Engineer: The binder covers a patch of loop and helix on a Vibrionaceae phospholipid/glycerol acyltransferase domain-containing protein.

The target sequence is MIMYKIAHYLSKLLVKLLYRIDANGIEGIPETGAAVIAPNHVSYIDALLILAISKRPAKFVMWYKIYENKYLNWFFKRAGIIPIASPRESMHYFKSAFEKIEGALSNGELVVFFPEGGITHDGELQEIKGGIEYVIKKTPVPVIPVGLSGVYGSYFSRSKKKPLLGKWLRKLKIKIGDPIAPDKLSKECVYRSLKSLTESKVQYNP

The starting antibody Fv is VH: QVQLVQSGAEVKKPGASVKVSCKASGYTITDYFMHWVRQAPGQGLEWIGEFFKKFGLTNYNEKFKSKATMTVDTSTNTAYMELSSLRSEDTAVYYCASARYKGDYLLIAYWGQGTLVTVSS VL: DIQMTQSPSSLSASVGDRVTITCSASSSDSTNYWYQQKPGKAPKLLIYDASTLQSGVPSRFSGSGSGTDYTFTISSLQPEDIATYYCQQDDPTLTTFGQGTKVEIK

Backbone model:
């Protein structure tokens, strides 16, 4: 867990250098007890954003190919990162990930699980995968939706055209939603919560 | 011995529906992906979709999303595919197939014998 | 959706000839498989991961390629190899078959 504290501190510095953060509802993340934090996924640095705002240790679920990076794998292992794959990619990583998630939640830890299963290509909220329902069925804990907006189109997103002229310091909004009780958890419920947290409330008329 | 045995040939009129069965033996059907593939007479293979009951995973080829429904009866270890609103171009042999992992690769290794569905006007 | 082009659509060759079939996909983030289907029979998996032979498949069958372009080869065509051959590509949610290549003996 020392590596998590180092990662937490460094991520706070890096995010502060790269972004202006407007985070609302951080108190909705429990200070004790197990929970799943379920953010939408719009950029390669979303894990850093969640790590930067967290006040307590959390175990991140990460795509196995990123986890296997030969320069960073030693760090990911020590930080307690949980590698995951889809059943079509690797059943070994798929089964292993859910075992590790159950273990962490049973120990009273936070787990960060990106319910979309991948980074968006068009900036829209993607279909919620069934993995989160499976986790909560096996280990009932609250699910805390977290909306990330303002990140798409940045230097680190999948946006097609990049401005290299240093206008990558953008305002980000991070909205923590109300906890979803485990007995009310569904893919549809997660989708609705994330959609609400990431949509603009201002209707623009020409 | 893994074996997939499908129901017999069917003849249907346009607009009807049909339910093809695929009974598995030698393994528990819910533990692996089940695929459905069709082949019109003299034509190539078309993937219809896949289903993994244990994890509630379903993927359909968009062409078939409104036509085919895949289900499983765990008590009989049998997969089903229902085709609705049949048309003459739905005349084909329909295969069920079970996948297996070899390392990280998903191999469609076990095939049923196929079920001919004929739609005649 | 993956767009697949398998070539040629049919071929005739003599026993002992080298036969080559190609498969091109619109996406490079996929895996490649090859199947043999004899008339009236279900397809049989021959090759997975572009080049790895399934157990029990004769060594005259081989595959190669990466990215969007894959090749299937029969080094010395035998009479029992008369069949239609299909490539398959997978991405994270979809499976696509090529249109097939019918192989016949002259």

What holds them together?

Analyst: Every structure and binding effect here is computed, not measured. H: and L: mark the binder's heavy and light chains, each numbered sequentially; unprefixed residues are the target's. Arg88 forms salt bridges with H:Glu50 and L:Asp90 and hydrogen bonds with CDR-L3. Heavy-chain side chains cover Pro87, Met91, Phe94 and Tyr134.

Engineer: Do H:p.Phe55Trp and L:p.Thr93Asn make it stick better?

Analyst: No, predicted binding is worse. H:Phe55 in CDR-H2 rests against Phe94 and Tyr134, while L:Thr93 in CDR-L3 grazes Arg88. Tryptophan may be too bulky, but the mutant has no reliable pose, and either change could be responsible.

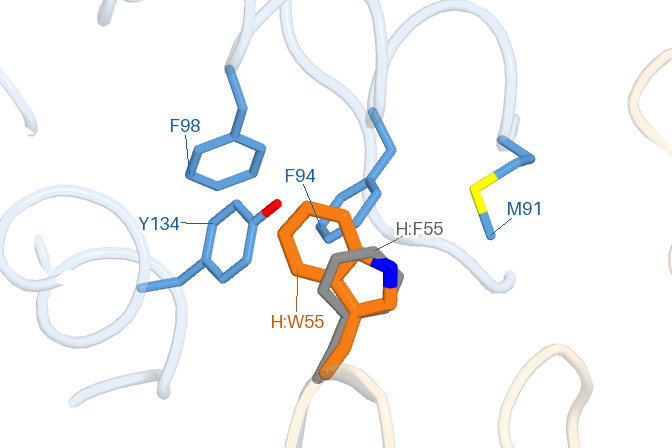
H:p.Phe55Trp is overlaid on the earlier pose near Phe94 and Tyr134, with the old side chain gray, the new orange and target residues blue. In every panel, a dashed line is a polar contact in that particular model; only those that persist from model to model count as bonds in the text.

Engineer: Do H:p.Tyr101Arg and L:p.Thr95Ile help or hurt?

Analyst: They hurt in the prediction, leaving placement uncertain. H:Tyr101 in CDR-H3 hydrogen-bonds to Pro87's backbone and touches Met91. Arginine brings positive charge near Arg88, and isoleucine lacks the hydroxyl L:Thr95 can offer that residue. Either might cost binding.

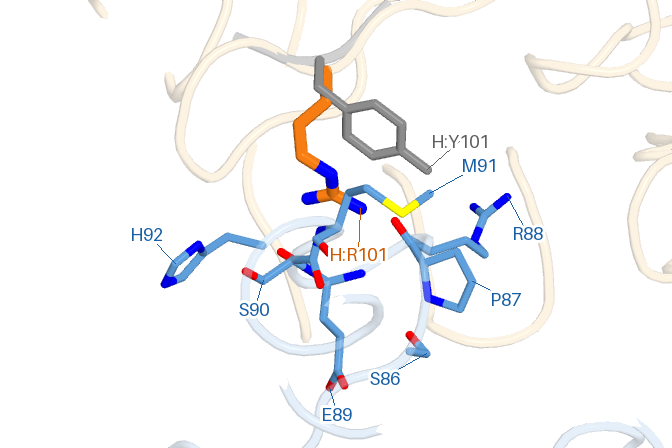
H:p.Tyr101Arg is overlaid on the earlier pose near Pro87, Arg88 and Met91.

Engineer: With H:p.Asn59Pro and L:p.Leu94Ile, should we expect improvement?

Analyst: No, expect a decline, with no dependable pose. H:Asn59 only brushes Arg88, while L:Leu94 binds it through the backbone. Proline or a branched isoleucine could distort these loops.

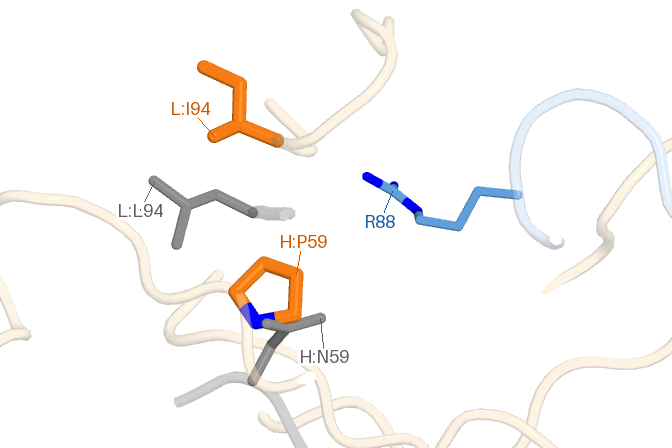
H:p.Asn59Pro and L:p.Leu94Ile are shown with Arg88.

Engineer: Is binding preserved, improved or reduced following H:p.Phe55Tyr and H:p.Tyr101Gln?

Analyst: Improved, by prediction, so this becomes the running best. H:Tyr55 keeps a ring against Phe94 and Tyr134. H:Gln101 retains Met91 but releases Pro87. The pose shifts: H:Leu57 reaches Phe94 and H:Leu106 reaches Met91, while H:Phe33 and H:Glu50 stop packing against Arg88, though the salt bridge survives. Better hydrophobic coverage may explain the pair's gain.

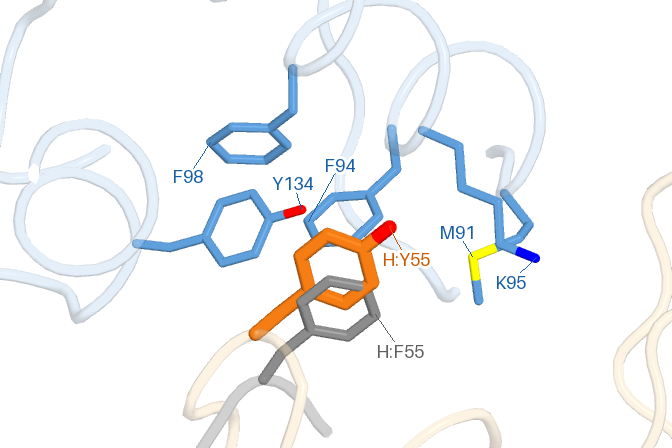
H:p.Phe55Tyr is shown with Phe94, Lys95, Phe98 and Tyr134.

Engineer: Tell me whether H:p.Glu50Asp and H:p.Phe52Leu affect binding.

Analyst: They seem to: modelled binding weakens sharply, and no trustworthy pose emerges. Both sit in CDR-H2. The shorter aspartate may struggle to reach Arg88, and leucine removes the ring lying against Met91.

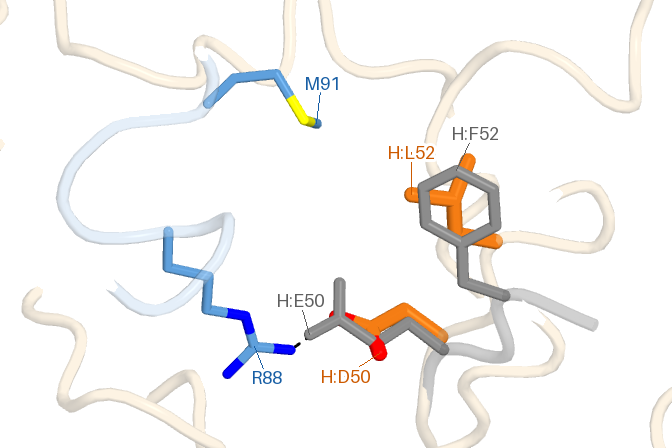
H:p.Glu50Asp and H:p.Phe52Leu are shown with Arg88 and Met91.

Engineer: What's the verdict on H:p.Phe52Val and H:p.Tyr55Met?

Analyst: Unfavorable: much weaker predicted binding, without a settled pose. The rings covering Met91, Phe94 and Tyr134 both disappear, suggesting that hydrophobicity alone cannot replace their shape.

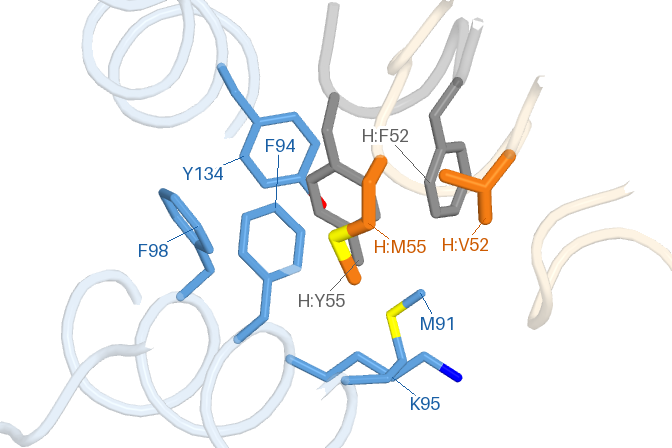
H:p.Phe52Val and H:p.Tyr55Met are shown with Met91, Phe94 and Tyr134.

Engineer: Do H:p.Leu57Ile and L:p.Asp91Gly make it stick better?

Analyst: No, computed binding stays roughly level, so the running best stands. Isoleucine touches Pro87 and Phe94 as leucine does. L:Gly91 keeps the hydrogen bond to Arg88, which uses the binder's backbone and so needs no side chain.

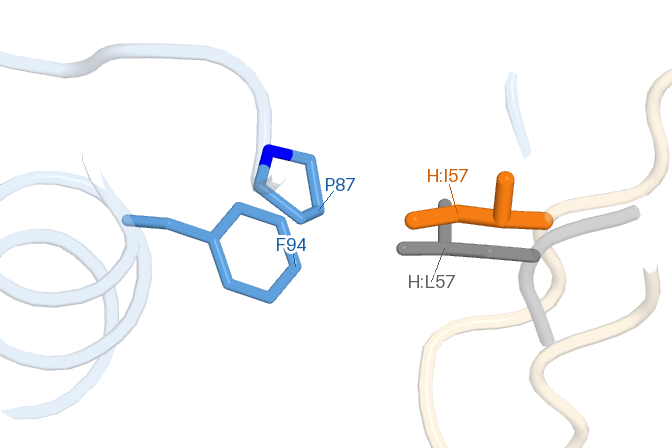
H:p.Leu57Ile is shown with Pro87 and Phe94.

Engineer: Do H:p.Phe33Ile and H:p.Thr58Glu help or hurt?

Analyst: They are predicted to help, and both join the running best. In CDR-H1, H:Ile33 keeps Pro87 but loses Met91. H:Thr58 has no stable contact, and its replacement lands near the like-charged Glu127. Neither obviously explains the gain, but H:Phe52 now reaches Phe94 and H:Leu57 reaches Gly130, so CDR-H2 may sit more snugly.

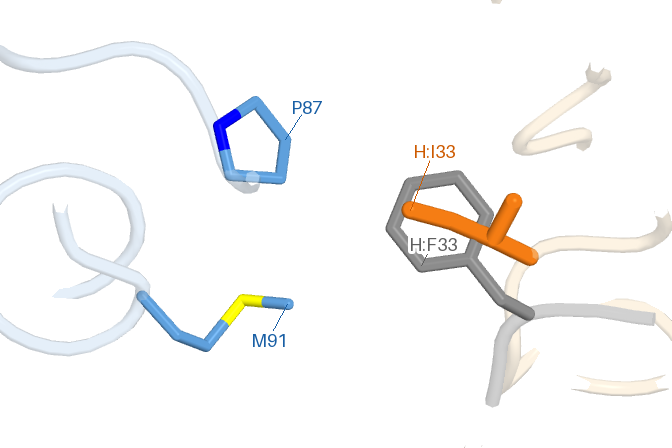
H:p.Phe33Ile is shown with Pro87 and Met91.

Engineer: With H:p.Phe52Leu alone, should we expect improvement?

Analyst: No, expect a steep decline. Phenylalanine spans Pro87, Met91 and Phe94; leucine keeps only Phe94. H:Leu57 also loses Phe94 and Gly130, so the ring appears to support the surrounding loop's fit.

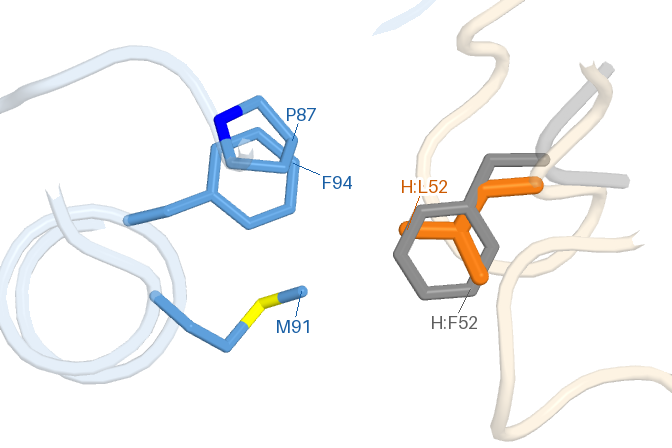
H:p.Phe52Leu is shown with Pro87, Met91 and Phe94.

Engineer: Is binding preserved, improved or reduced following L:p.Pro92Ala and L:p.Leu94Thr?

Analyst: Preserved in the model, and neither is carried forward. L:Pro92 leans on Glu89, whereas alanine merely skims Arg88. L:Thr94 keeps the backbone bond to Arg88, so branching there is tolerable, at least in this pairing.

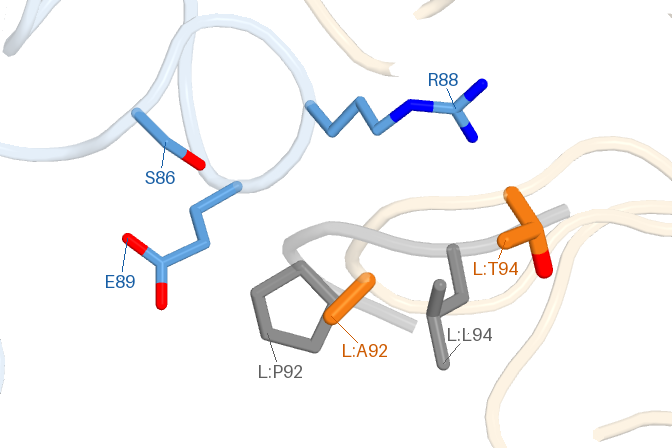
L:p.Pro92Ala and L:p.Leu94Thr are shown with Ser86, Arg88 and Glu89.

Engineer: Tell me whether H:p.Glu50Gln affects binding.

Analyst: It seems to: predicted binding weakens greatly, and the pose becomes unreliable. Glutamine has nearly glutamate's shape but cannot form the salt bridge with Arg88, which points to the charge being crucial.

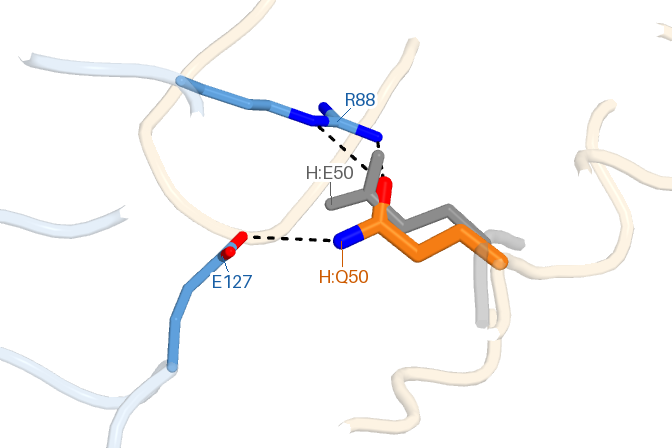
H:p.Glu50Gln is shown with Arg88 and Glu127.

Engineer: What's the verdict on H:p.Gly56Leu?

Analyst: Favorable: stronger predicted binding, and a new running best. Glycine at this CDR-H2 position hardly meets Gly130. Leucine reaches Glu133 and Tyr134, probably filling unused space against their helix.

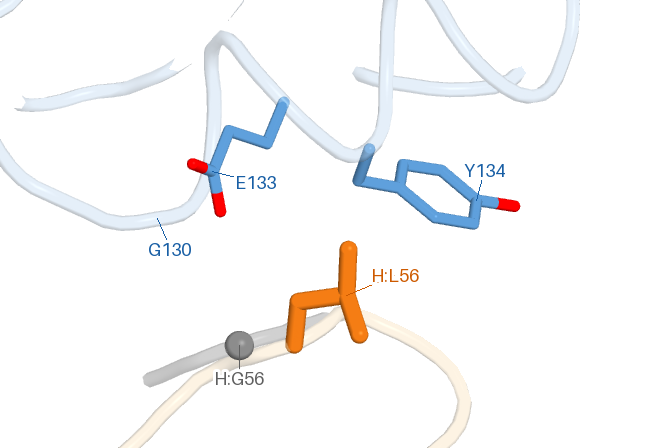
H:p.Gly56Leu is shown with Gly130, Glu133 and Tyr134.

Engineer: Does H:p.Leu57Tyr make it stick better?

Analyst: Yes, modelled binding improves, and the running best takes this change. Tyrosine keeps Pro87 but gives up Phe94. H:Tyr55 gains Lys95, while H:Leu106 leaves Arg88. Aromatic rings pack well against proline, which may help, though the contacts don't clearly explain the gain.

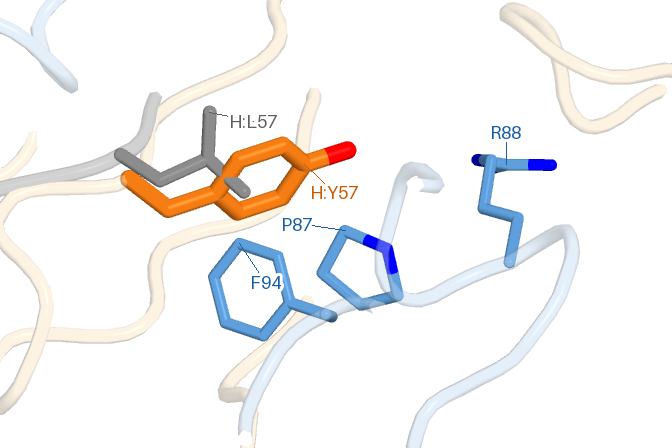
H:p.Leu57Tyr is shown with Pro87, Arg88 and Phe94.

Engineer: Does H:p.Tyr55Asn help or hurt?

Analyst: It hurts badly in the prediction. Tyrosine contacts Phe94, Lys95, Phe98 and Tyr134; small, polar asparagine only grazes Gly130. H:Leu56 trades Glu133 for Phe94 and Phe98, and H:Ile33 picks up Met91 as H:Gln101 loses it. A salt bridge that H:Glu58 makes with Lys187 in the running best also breaks. The ring apparently anchors this region.

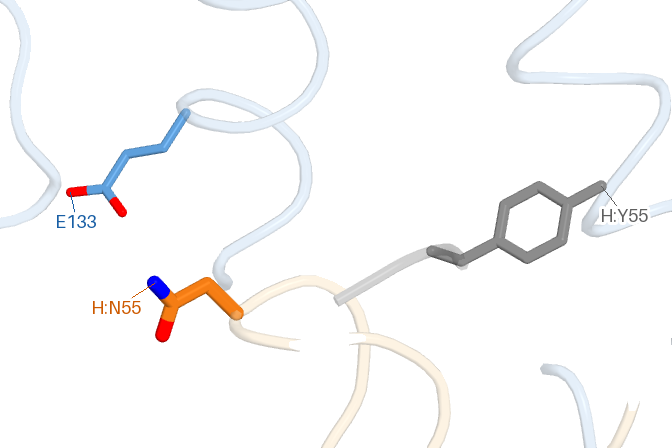
H:p.Tyr55Asn is shown near Glu133, with the old binder overlaid on the new pose.

Engineer: With H:p.Tyr55Phe and L:p.Thr93Lys, should we expect improvement?

Analyst: No, expect no meaningful difference; the running best stays. Phenylalanine keeps tyrosine's partners, suggesting the ring matters more than the hydroxyl. L:Lys93, like threonine, scarcely meets Arg88. H:Phe52 gains Lys95, and L:Pro92 loses Glu89.

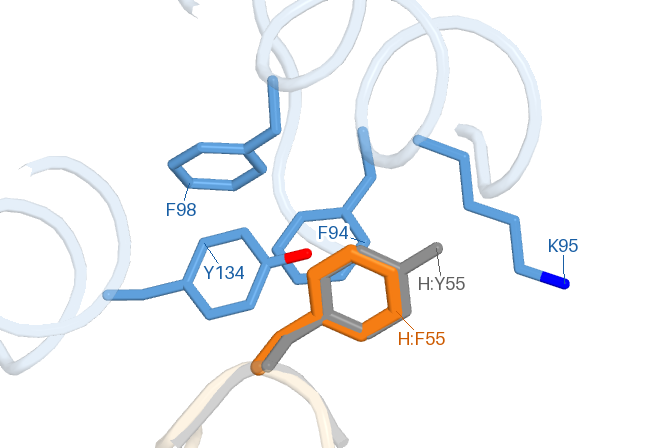
H:p.Tyr55Phe is shown with Phe94, Lys95, Phe98 and Tyr134.

Engineer: Is binding preserved, improved or reduced following L:p.Pro92Ala alone?

Analyst: Preserved, as computed, and it is not adopted. Proline's packing against Glu89 gives way to faint contacts with Ser86, Arg88 and Glu89, so that packing seems dispensable.

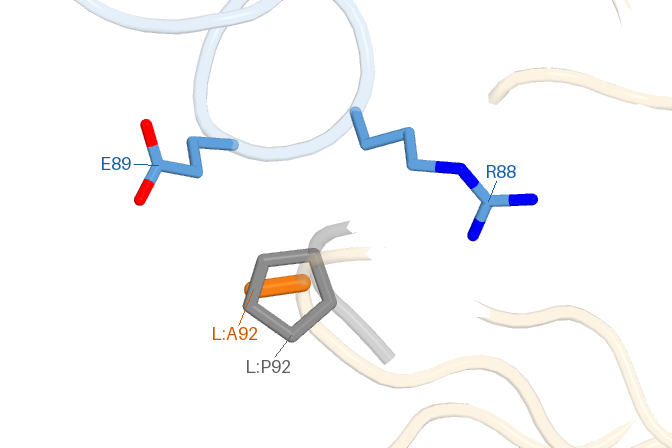
L:p.Pro92Ala is shown with Arg88 and Glu89.

Engineer: Which design is best overall?

Analyst: The one carrying H:p.Phe33Ile, H:p.Phe55Tyr, H:p.Gly56Leu, H:p.Leu57Tyr, H:p.Thr58Glu and H:p.Tyr101Gln. Its predicted binding is far better than the start's, with a confidently modelled interface.

Its sequence is VH: QVQLVQSGAEVKKPGASVKVSCKASGYTITDYIMHWVRQAPGQGLEWIGEFFKKYLYENYNEKFKSKATMTVDTSTNTAYMELSSLRSEDTAVYYCASARQKGDYLLIAYWGQGTLVTVSS VL: DIQMTQSPSSLSASVGDRVTITCSASSSDSTNYWYQQKPGKAPKLLIYDASTLQSGVPSRFSGSGSGTDYTFTISSLQPEDIATYYCQQDDPTLTTFGQGTKVEIK

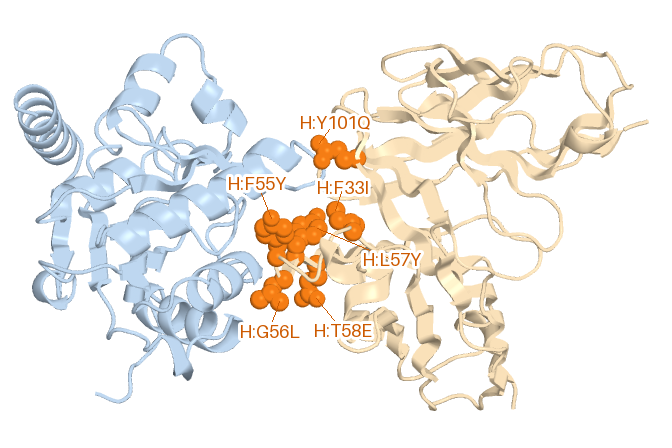
The final complex has the target pale blue, the binder pale orange and the changed side chains as orange spheres.

Engineer: What does this target want from a binder?

Analyst: The predictions favor surrounding Arg88 with negative charge and hydrogen bonds: H:Glu50, L:Asp90, L:Thr95 and the CDR-L3 backbone. They favor H:Phe52 over Met91 and Phe94, and tyrosine or phenylalanine at H:55 against Phe94, Lys95, Phe98 and Tyr134. Leucine at H:56 suits Glu133 and Tyr134, and tyrosine at H:57 suits Pro87. Side chains at L:91 through L:94 tolerate some variation, with little sign of gain. Above all, the predictions argue against neutralizing H:Glu50 or replacing the rings at H:52 and H:55 with smaller, nonaromatic side chains.